User: The target is a nucleoside-diphosphate-sugar pyrophosphorylase from Nitrososphaerota.

Target sequence: MEAVILAGGRGTRLRPITDYVPKPLVPVNNRPILEWQIGHLVRHDITKVVVCAGYMSEQITGFLEAADGLGADVQVSIEDEPLGTGGALRNAAKMLSGESFYVLNGDVITDMDLARLDKAETVAAIPLRTRFGVMSLDGSKVDEFREKGELSGVFMNAGVYRLSRGALDDMPERGDMERTVLPRYAKQGRLNNVRFDGALWHSIDSFKDLEECARAVAK

Starting minibinder: SRRARILFFIYRTFKLFEKRREAEGLSSEEALEELKKLFEALARRLDPSLQKEVRKIYNYFARKLR

The predicted pose of the binder on its target:
Amino acid sequence: MEAVILAGGRGTRLRPITDYVPKPLVPVNNRPILEWQIGHLVRHDITKVVVCAGYMSEQITGFLEAADGLGADVQVSIEDEPLGTGGALRNAAKMLSGESFYVLNGDVITDMDLARLDKAETVAAIPLRTRFGVMSLDGSKVDEFREKGELSGVFMNAGVYRLSRGALDDMPERGDMERTVLPRYAKQGRLNNVRFDGALWHSIDSFKDLEECARAVAK
Amino acid sequence: SRRARILFFIYRTFKLFEKRREAEGLSSEEALEELKKLFEALARRLDPSLQKEVRKIYNYFARKLR
């Protein structure tokens, strides 16, 4: 079983660190984000991993070489220019040999049970979270008022997938799969979901996200 | 070990900082201020048990800028 980590982003909201270090190598509780992700994959017996990297890719390669004890056979798919998530997958296809594989956004730390993604063309879903207060309305009156919460019946893309080789063939040379292939598959009834209520899930974009994740995961 | 890997990562981060600042031609004072900002940002993300070693690495690079 194989996995792809989409780690090509610049991480500009983590400056000054990301002026010198790619976001996958920024630590959470003394472990780089990428190490958390590979550890999660290894716990699911996923030992062949392709890391898609663009910005500062030589630092990612150097880290992986120095960390040869991570328990996985890790290859790096280097992008010479921004390809987007779909383009990155298409570029990495030659390094994959299976009929299906897991795909992780490079900024997601999670404990999701990957075995629940048991068929291809599946996206992990979690309840939508909001930074703002949530209200339900009854005419001109507020019926319910909550500060920050999960919205019932609305789900967000958790950035964790199981995709087929056929899906790789459908990826654009450049562009995000979230704007191209995934909406198309959804319209065609080809995209499945698995819901993860209560799973640990953090998308790391800002220092606030790093702090929240650090408090939630074990040291 | 994880400790050794994170300390190597820190050392390499400062090494990359050094290469960039040489290429940009910053004054020693400007480079030291930016190195300090980088050190503080990294140190906040690390277990306190690593603070002494990380500070030693920081001091090594800071001395080279003087």

Every structure and every effect on binding discussed here comes from computation rather than experiment.

What does F17L/R20W do in the binder's first helix?

Reply: The starting design has no reliable placement on the target, so neither Phe17 nor Arg20 has known partners. The pair is predicted to be deleterious. The candidate is just as hard to place, which leaves the cause unclear, and the start remains the baseline.

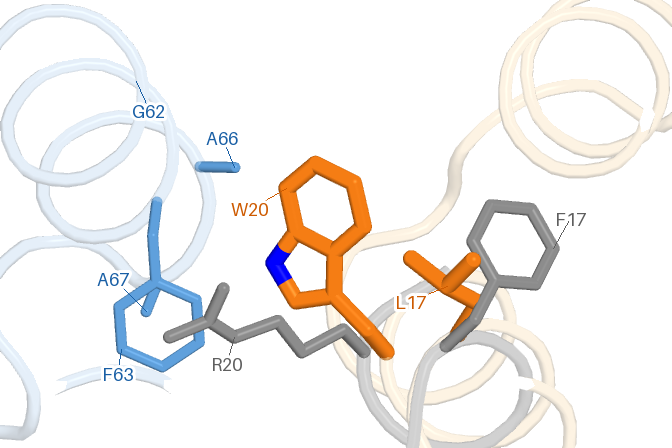
F17L/R20W near target Phe63, Ala66 and Ala67, with the old binder overlaid on the new pose, old side chains in gray, new ones in orange and target residues in blue. These views use one predicted model apiece and draw its polar contacts as dashes; the text counts only contacts that most of the models share.

User: What about L42D/D47N?

Reply: Binder Leu42, in helix 2, and Asp47, in the following loop, also lack defined contacts. This too is predicted to be deleterious and is dropped, with no trustworthy pose to explain why.

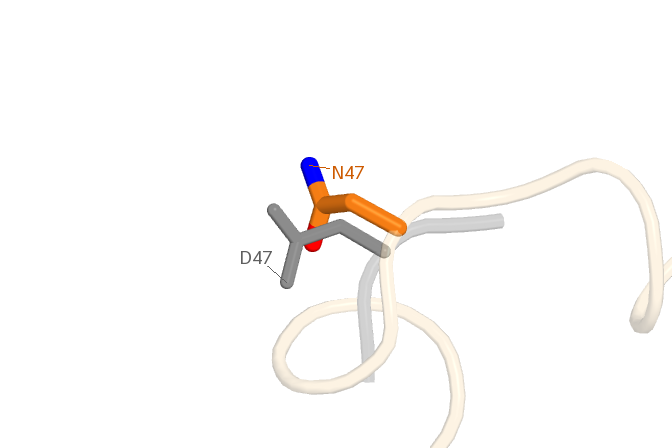
D47N, with the old binder overlaid on the new pose and no target residue near enough to draw.

User: And R5M?

Reply: Binder Arg5 sits early in helix 1, its partners unknown. Exchanging its charge for methionine is predicted to be deleterious. The placement stays uncertain, and arginine is kept.

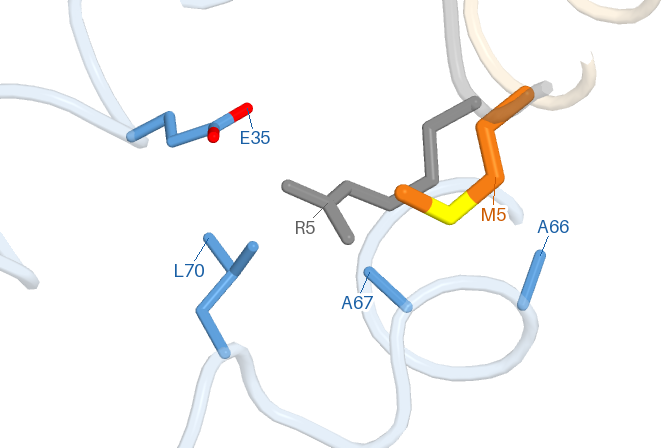
R5M with target Glu35, Ala66, Ala67 and Leu70.

User: How does R12S/T13M fare?

Reply: These helix 1 neighbours have no assignable contacts either. The prediction is deleterious, again without an interface to interpret, so the baseline stands.

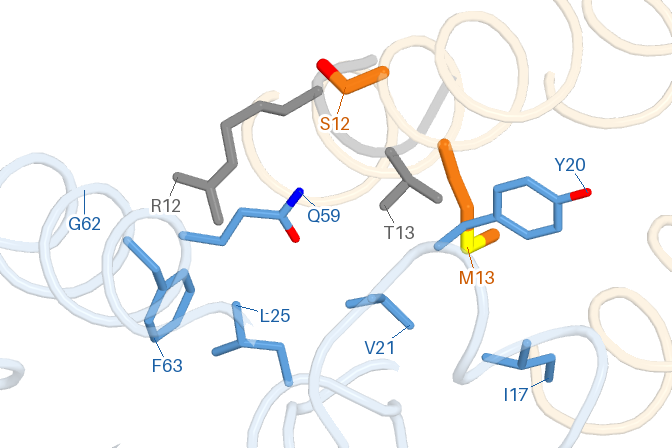
R12S/T13M with target residues including Tyr20, Val21, Leu25 and Phe63.

User: What happens with R21A/K37E?

Reply: This removes a positive charge from helix 1 and reverses one in helix 2, neither with a known partner. The predicted effect is neutral. The binder still lacks a settled position, and neither replacement is kept.

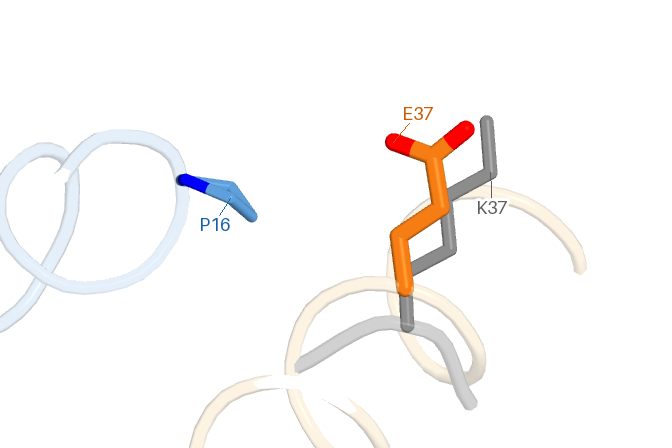
K37E with target Pro16.

User: What does I6M/L50M do?

Reply: It puts methionines in place of Ile6 in helix 1 and Leu50 in helix 3, both without defined contacts. The pair is predicted to be strongly beneficial and becomes the baseline. A credible pose now appears, with binder Met6 against target Pro27, Arg31 and Pro32, and Met50 grazing target Asn30. A flexible, unbranched side chain may fit those prolines better than isoleucine, though the two replacements cannot be credited separately.

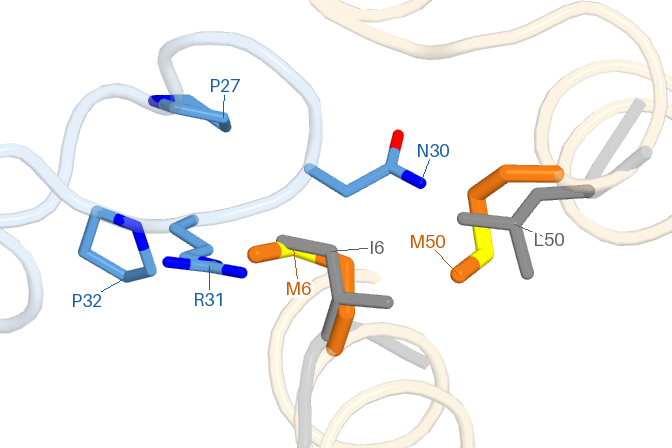
I6M/L50M with target Pro27, Asn30, Arg31 and Pro32.

User: And F17V/R45Y?

Reply: Binder Phe17 rests on target Tyr20. Binder Arg45, at the end of helix 2, touches target Pro27 and Leu210, forms a salt bridge with Glu211, and hydrogen-bonds backbone to backbone with Asn29 and Asn30.

The candidate is predicted to be strongly deleterious and is discarded. Val17 still reaches Tyr20. Tyr45 lies against target Phe207, Leu210 and Glu211 and bonds to the Phe207 backbone, but the salt bridge and the links to Asn29 and Asn30 disappear. The ring may pull the binder off that loop, although the smaller Val17 could contribute too.

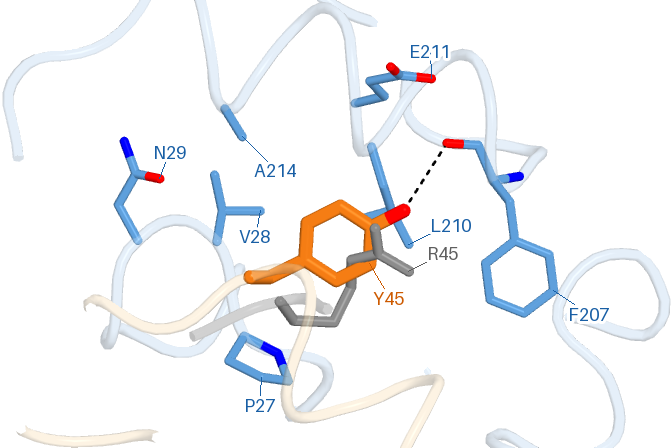
R45Y with target residues including Pro27, Asn29, Phe207, Leu210 and Glu211.

User: What about A41F/L46Y?

Reply: Binder Ala41, in helix 2, nestles against target Pro16, Ile17 and Phe207, while Leu46, in the loop, meets target Pro27 and Asn30. Together the aromatic replacements are predicted to be strongly deleterious, so the baseline stays. Phe41 gains target Val26 and Leu210 but leaves Pro16, and Tyr46 keeps leucine's partners. Binder Met6 and Thr13 lose target Pro27 and Val21 respectively, suggesting that the added bulk shifts helix 1.

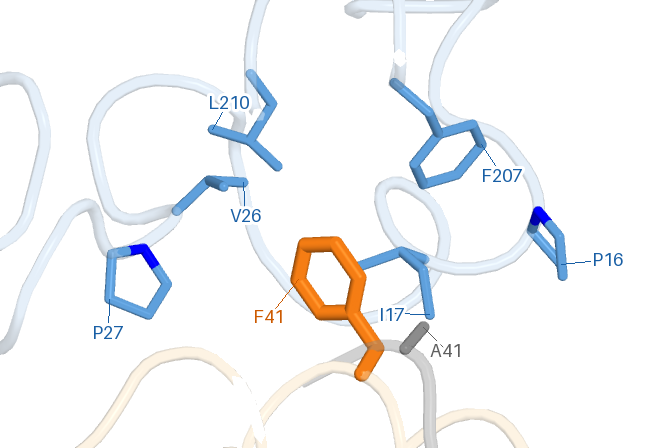
A41F with target Pro16, Ile17, Val26, Pro27, Phe207 and Leu210.

User: How does L16A/L42T turn out?

Reply: Binder Leu16 leans on target Tyr20, and binder Leu42 on target Ile17. Replacing both is predicted to be strongly deleterious, and the leucines stay. The candidate no longer has a dependable pose. Smaller, less hydrophobic side chains probably weaken the interface or the packing between the binder's own helices.

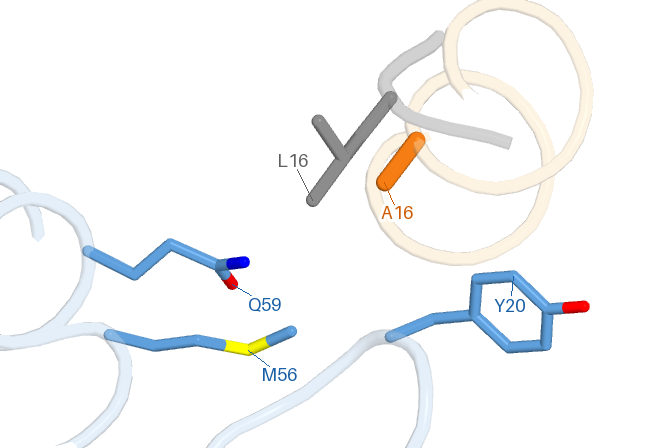
L16A with target Tyr20, Met56 and Gln59.

User: And F9L?

Reply: Binder Phe9, in helix 1, contacts target Val21 and Leu25. Leucine here is predicted to be beneficial and joins the baseline. It touches target Leu25 and Phe63, while binder Arg45 picks up target Ile17. The patch is hydrophobic, and a smaller aliphatic side chain may let the binder settle onto it more comfortably.

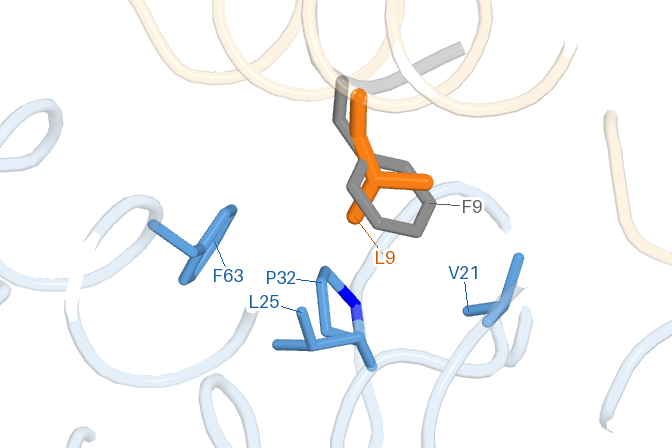
F9L with target Val21, Leu25, Pro32 and Phe63.

User: What does R45S/D47L do?

Reply: Binder Arg45 touches target Ile17, Pro27 and Leu210, with its Glu211 salt bridge and its backbone bonds to Asn29 and Asn30. Binder Asp47 lies against target Asn30, bonding through both side chain and backbone.

The predicted effect is beneficial, making this the new baseline. Ser45 gives up Ile17 and the salt bridge but keeps the rest. Leu47 retains the backbone bond and spreads across target Asn29, Asn30 and Lys219, and binder Arg44 gains target Phe207. Backbone pairing and close packing thus seem to matter more here than the two charges, though neither replacement is tested alone.

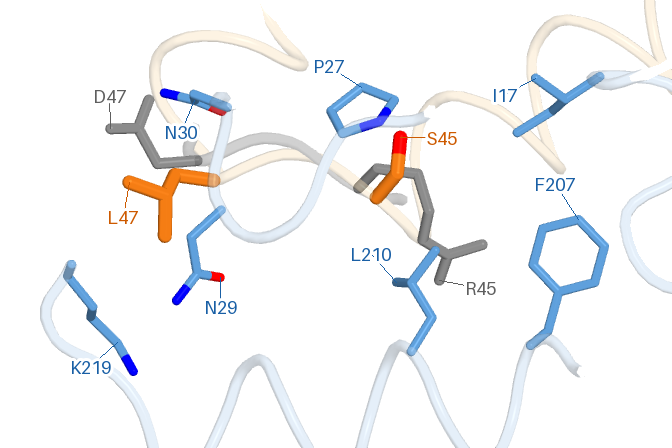
R45S/D47L with target residues including Pro27, Asn29, Asn30, Leu210 and Lys219.

User: What about E30R/L46F?

Reply: Binder Glu30, in helix 2, has no lasting target contact, and Leu46 sits on target Pro27 and Asn30. This candidate is predicted to be strongly deleterious and is set aside. Arg30 makes no steady contact either. Phe46 leaves Asn30 and reaches target Leu14, Ile17, Val26, Pro27, Phe207 and Leu210, but binder Arg5, Met6 and Leu9 each lose a partner. As with Tyr46, a ring here may disturb helix 1, although both come with a second replacement.

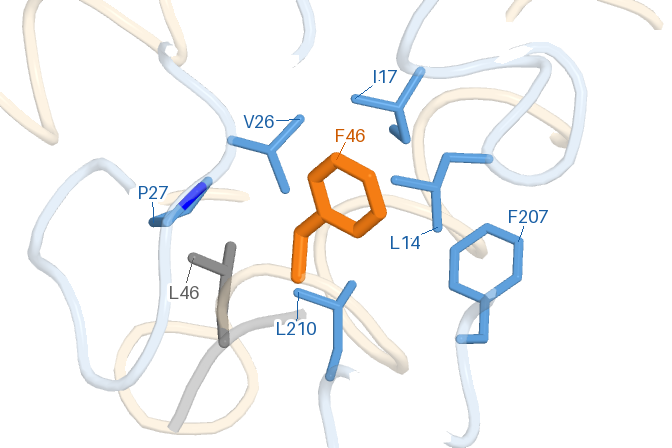
L46F with target Leu14, Ile17, Val26, Pro27, Phe207 and Leu210, the old binder overlaid on the new pose.

User: And K37E/S49D?

Reply: Binder Lys37 only brushes target Pro16, and Ser49, in helix 3, has no regular partner. The pair is predicted to be neutral and is not kept. Glu37 remains peripheral. Asp49 hydrogen-bonds to target Asn30, but binder Ser45 loses its backbone bond to that residue, perhaps an even trade.

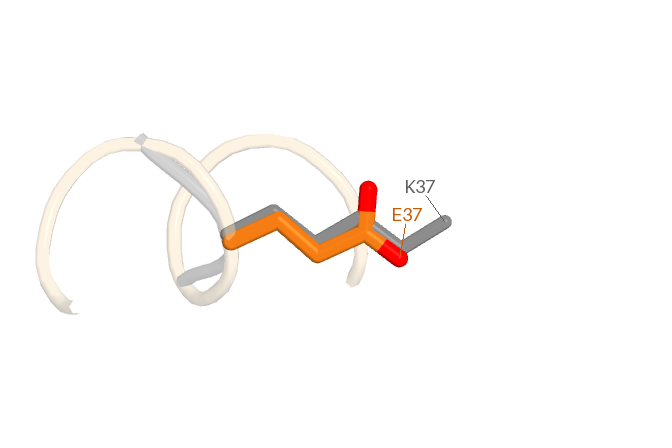
K37E, with no target residue near enough to draw.

User: How does R20F fare?

Reply: Binder Arg20 lies on target Tyr20 and hydrogen-bonds to the backbone of target Asp19. The prediction is neutral, so arginine stays. Phe20 keeps the Tyr20 contact without the hydrogen bond, suggesting that either a ring or arginine's flat tip can cover the tyrosine.

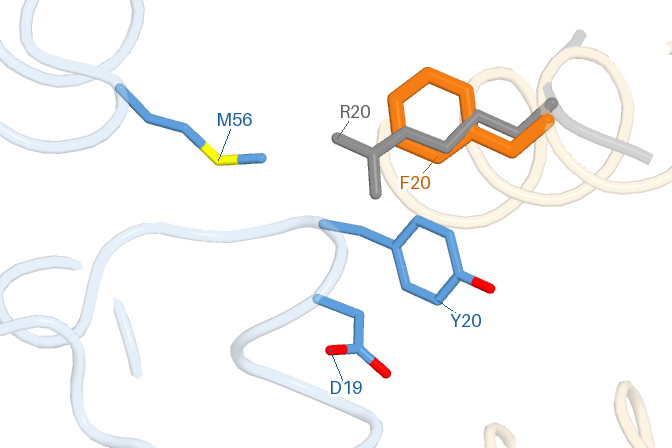
R20F with target Asp19, Tyr20 and Met56.

User: What happens with R2D?

Reply: Binder Arg2 forms a salt bridge with target Glu35 but also touches the positively charged target Arg31. Reversing its charge is predicted to be neutral, leaving the baseline unchanged. Asp2 loses both contacts and sits near the like charge of Glu35. With both signs present on the target, neither charge seems to have an advantage.

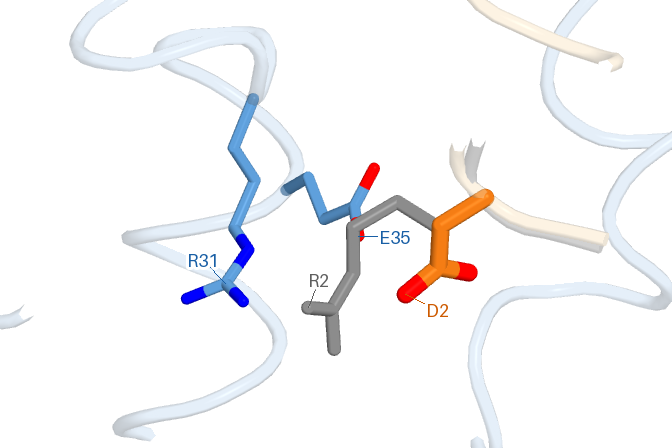
R2D with target Arg31 and Glu35.

User: And A43V/S49D?

Reply: Neither binder Ala43, in helix 2, nor Ser49 holds a steady target contact. The candidate is predicted to be neutral and is not adopted. Val43 gains no partner. Asp49 again bonds to target Asn30, while binder Ser45 loses its backbone link there and gains a bond to the target's Pro27 backbone. The bonds appear to be rearranged for no net gain.

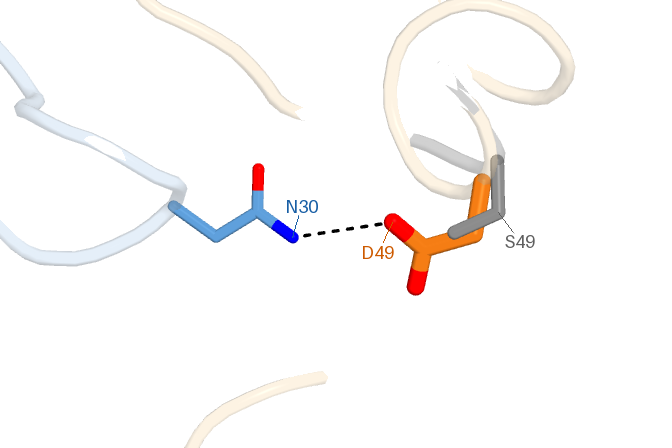
S49D with target Asn30.

User: Which design is best overall?

Reply: The baseline carrying I6M/F9L/R45S/D47L/L50M. It has a confidently modelled interface and is predicted to bind far better than the start.

Its sequence is: SRRARMLFLIYRTFKLFEKRREAEGLSSEEALEELKKLFEALARSLLPSMQKEVRKIYNYFARKLR

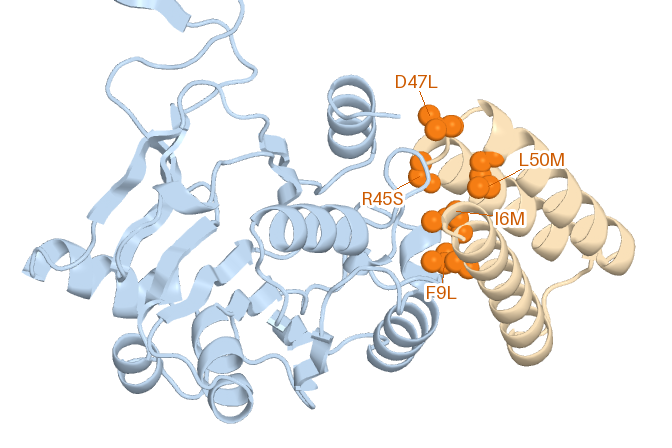
The final complex, with the target in pale blue, the binder in pale orange and side chains that differ from the start as orange spheres.

User: What does this target want from a binder?

Reply: The predictions favor moderately sized hydrophobic side chains along helix 1: Met6 on target Pro27 and Pro32, and leucine rather than phenylalanine at position 9, beside target Val21 and Leu25. Binder Thr13, Leu16, Phe17, Arg20 and Leu38 surround target Tyr20, while a small Ala41 and a hydrophobic Leu42 meet target Ile17.

They also favor backbone hydrogen bonds from binder positions 45 and 47 to the target's Asn29 and Asn30 loop, with serine and leucine the best pair tried there and Leu46 and Met50 packing alongside. In the final model, binder Arg5 and Arg44 form salt bridges with target Glu35 and Glu211, whereas the charge changes tried at binder positions 2, 20, 37 and 49 make little predicted difference.

The predictions disfavor shrinking binder Leu16 and Leu42 together, and every candidate with an aromatic ring at position 41, 45 or 46. Those rings all come in paired replacements, so the blame is uncertain, but they suggest avoiding bulk that gains local contacts at the expense of the overall fit.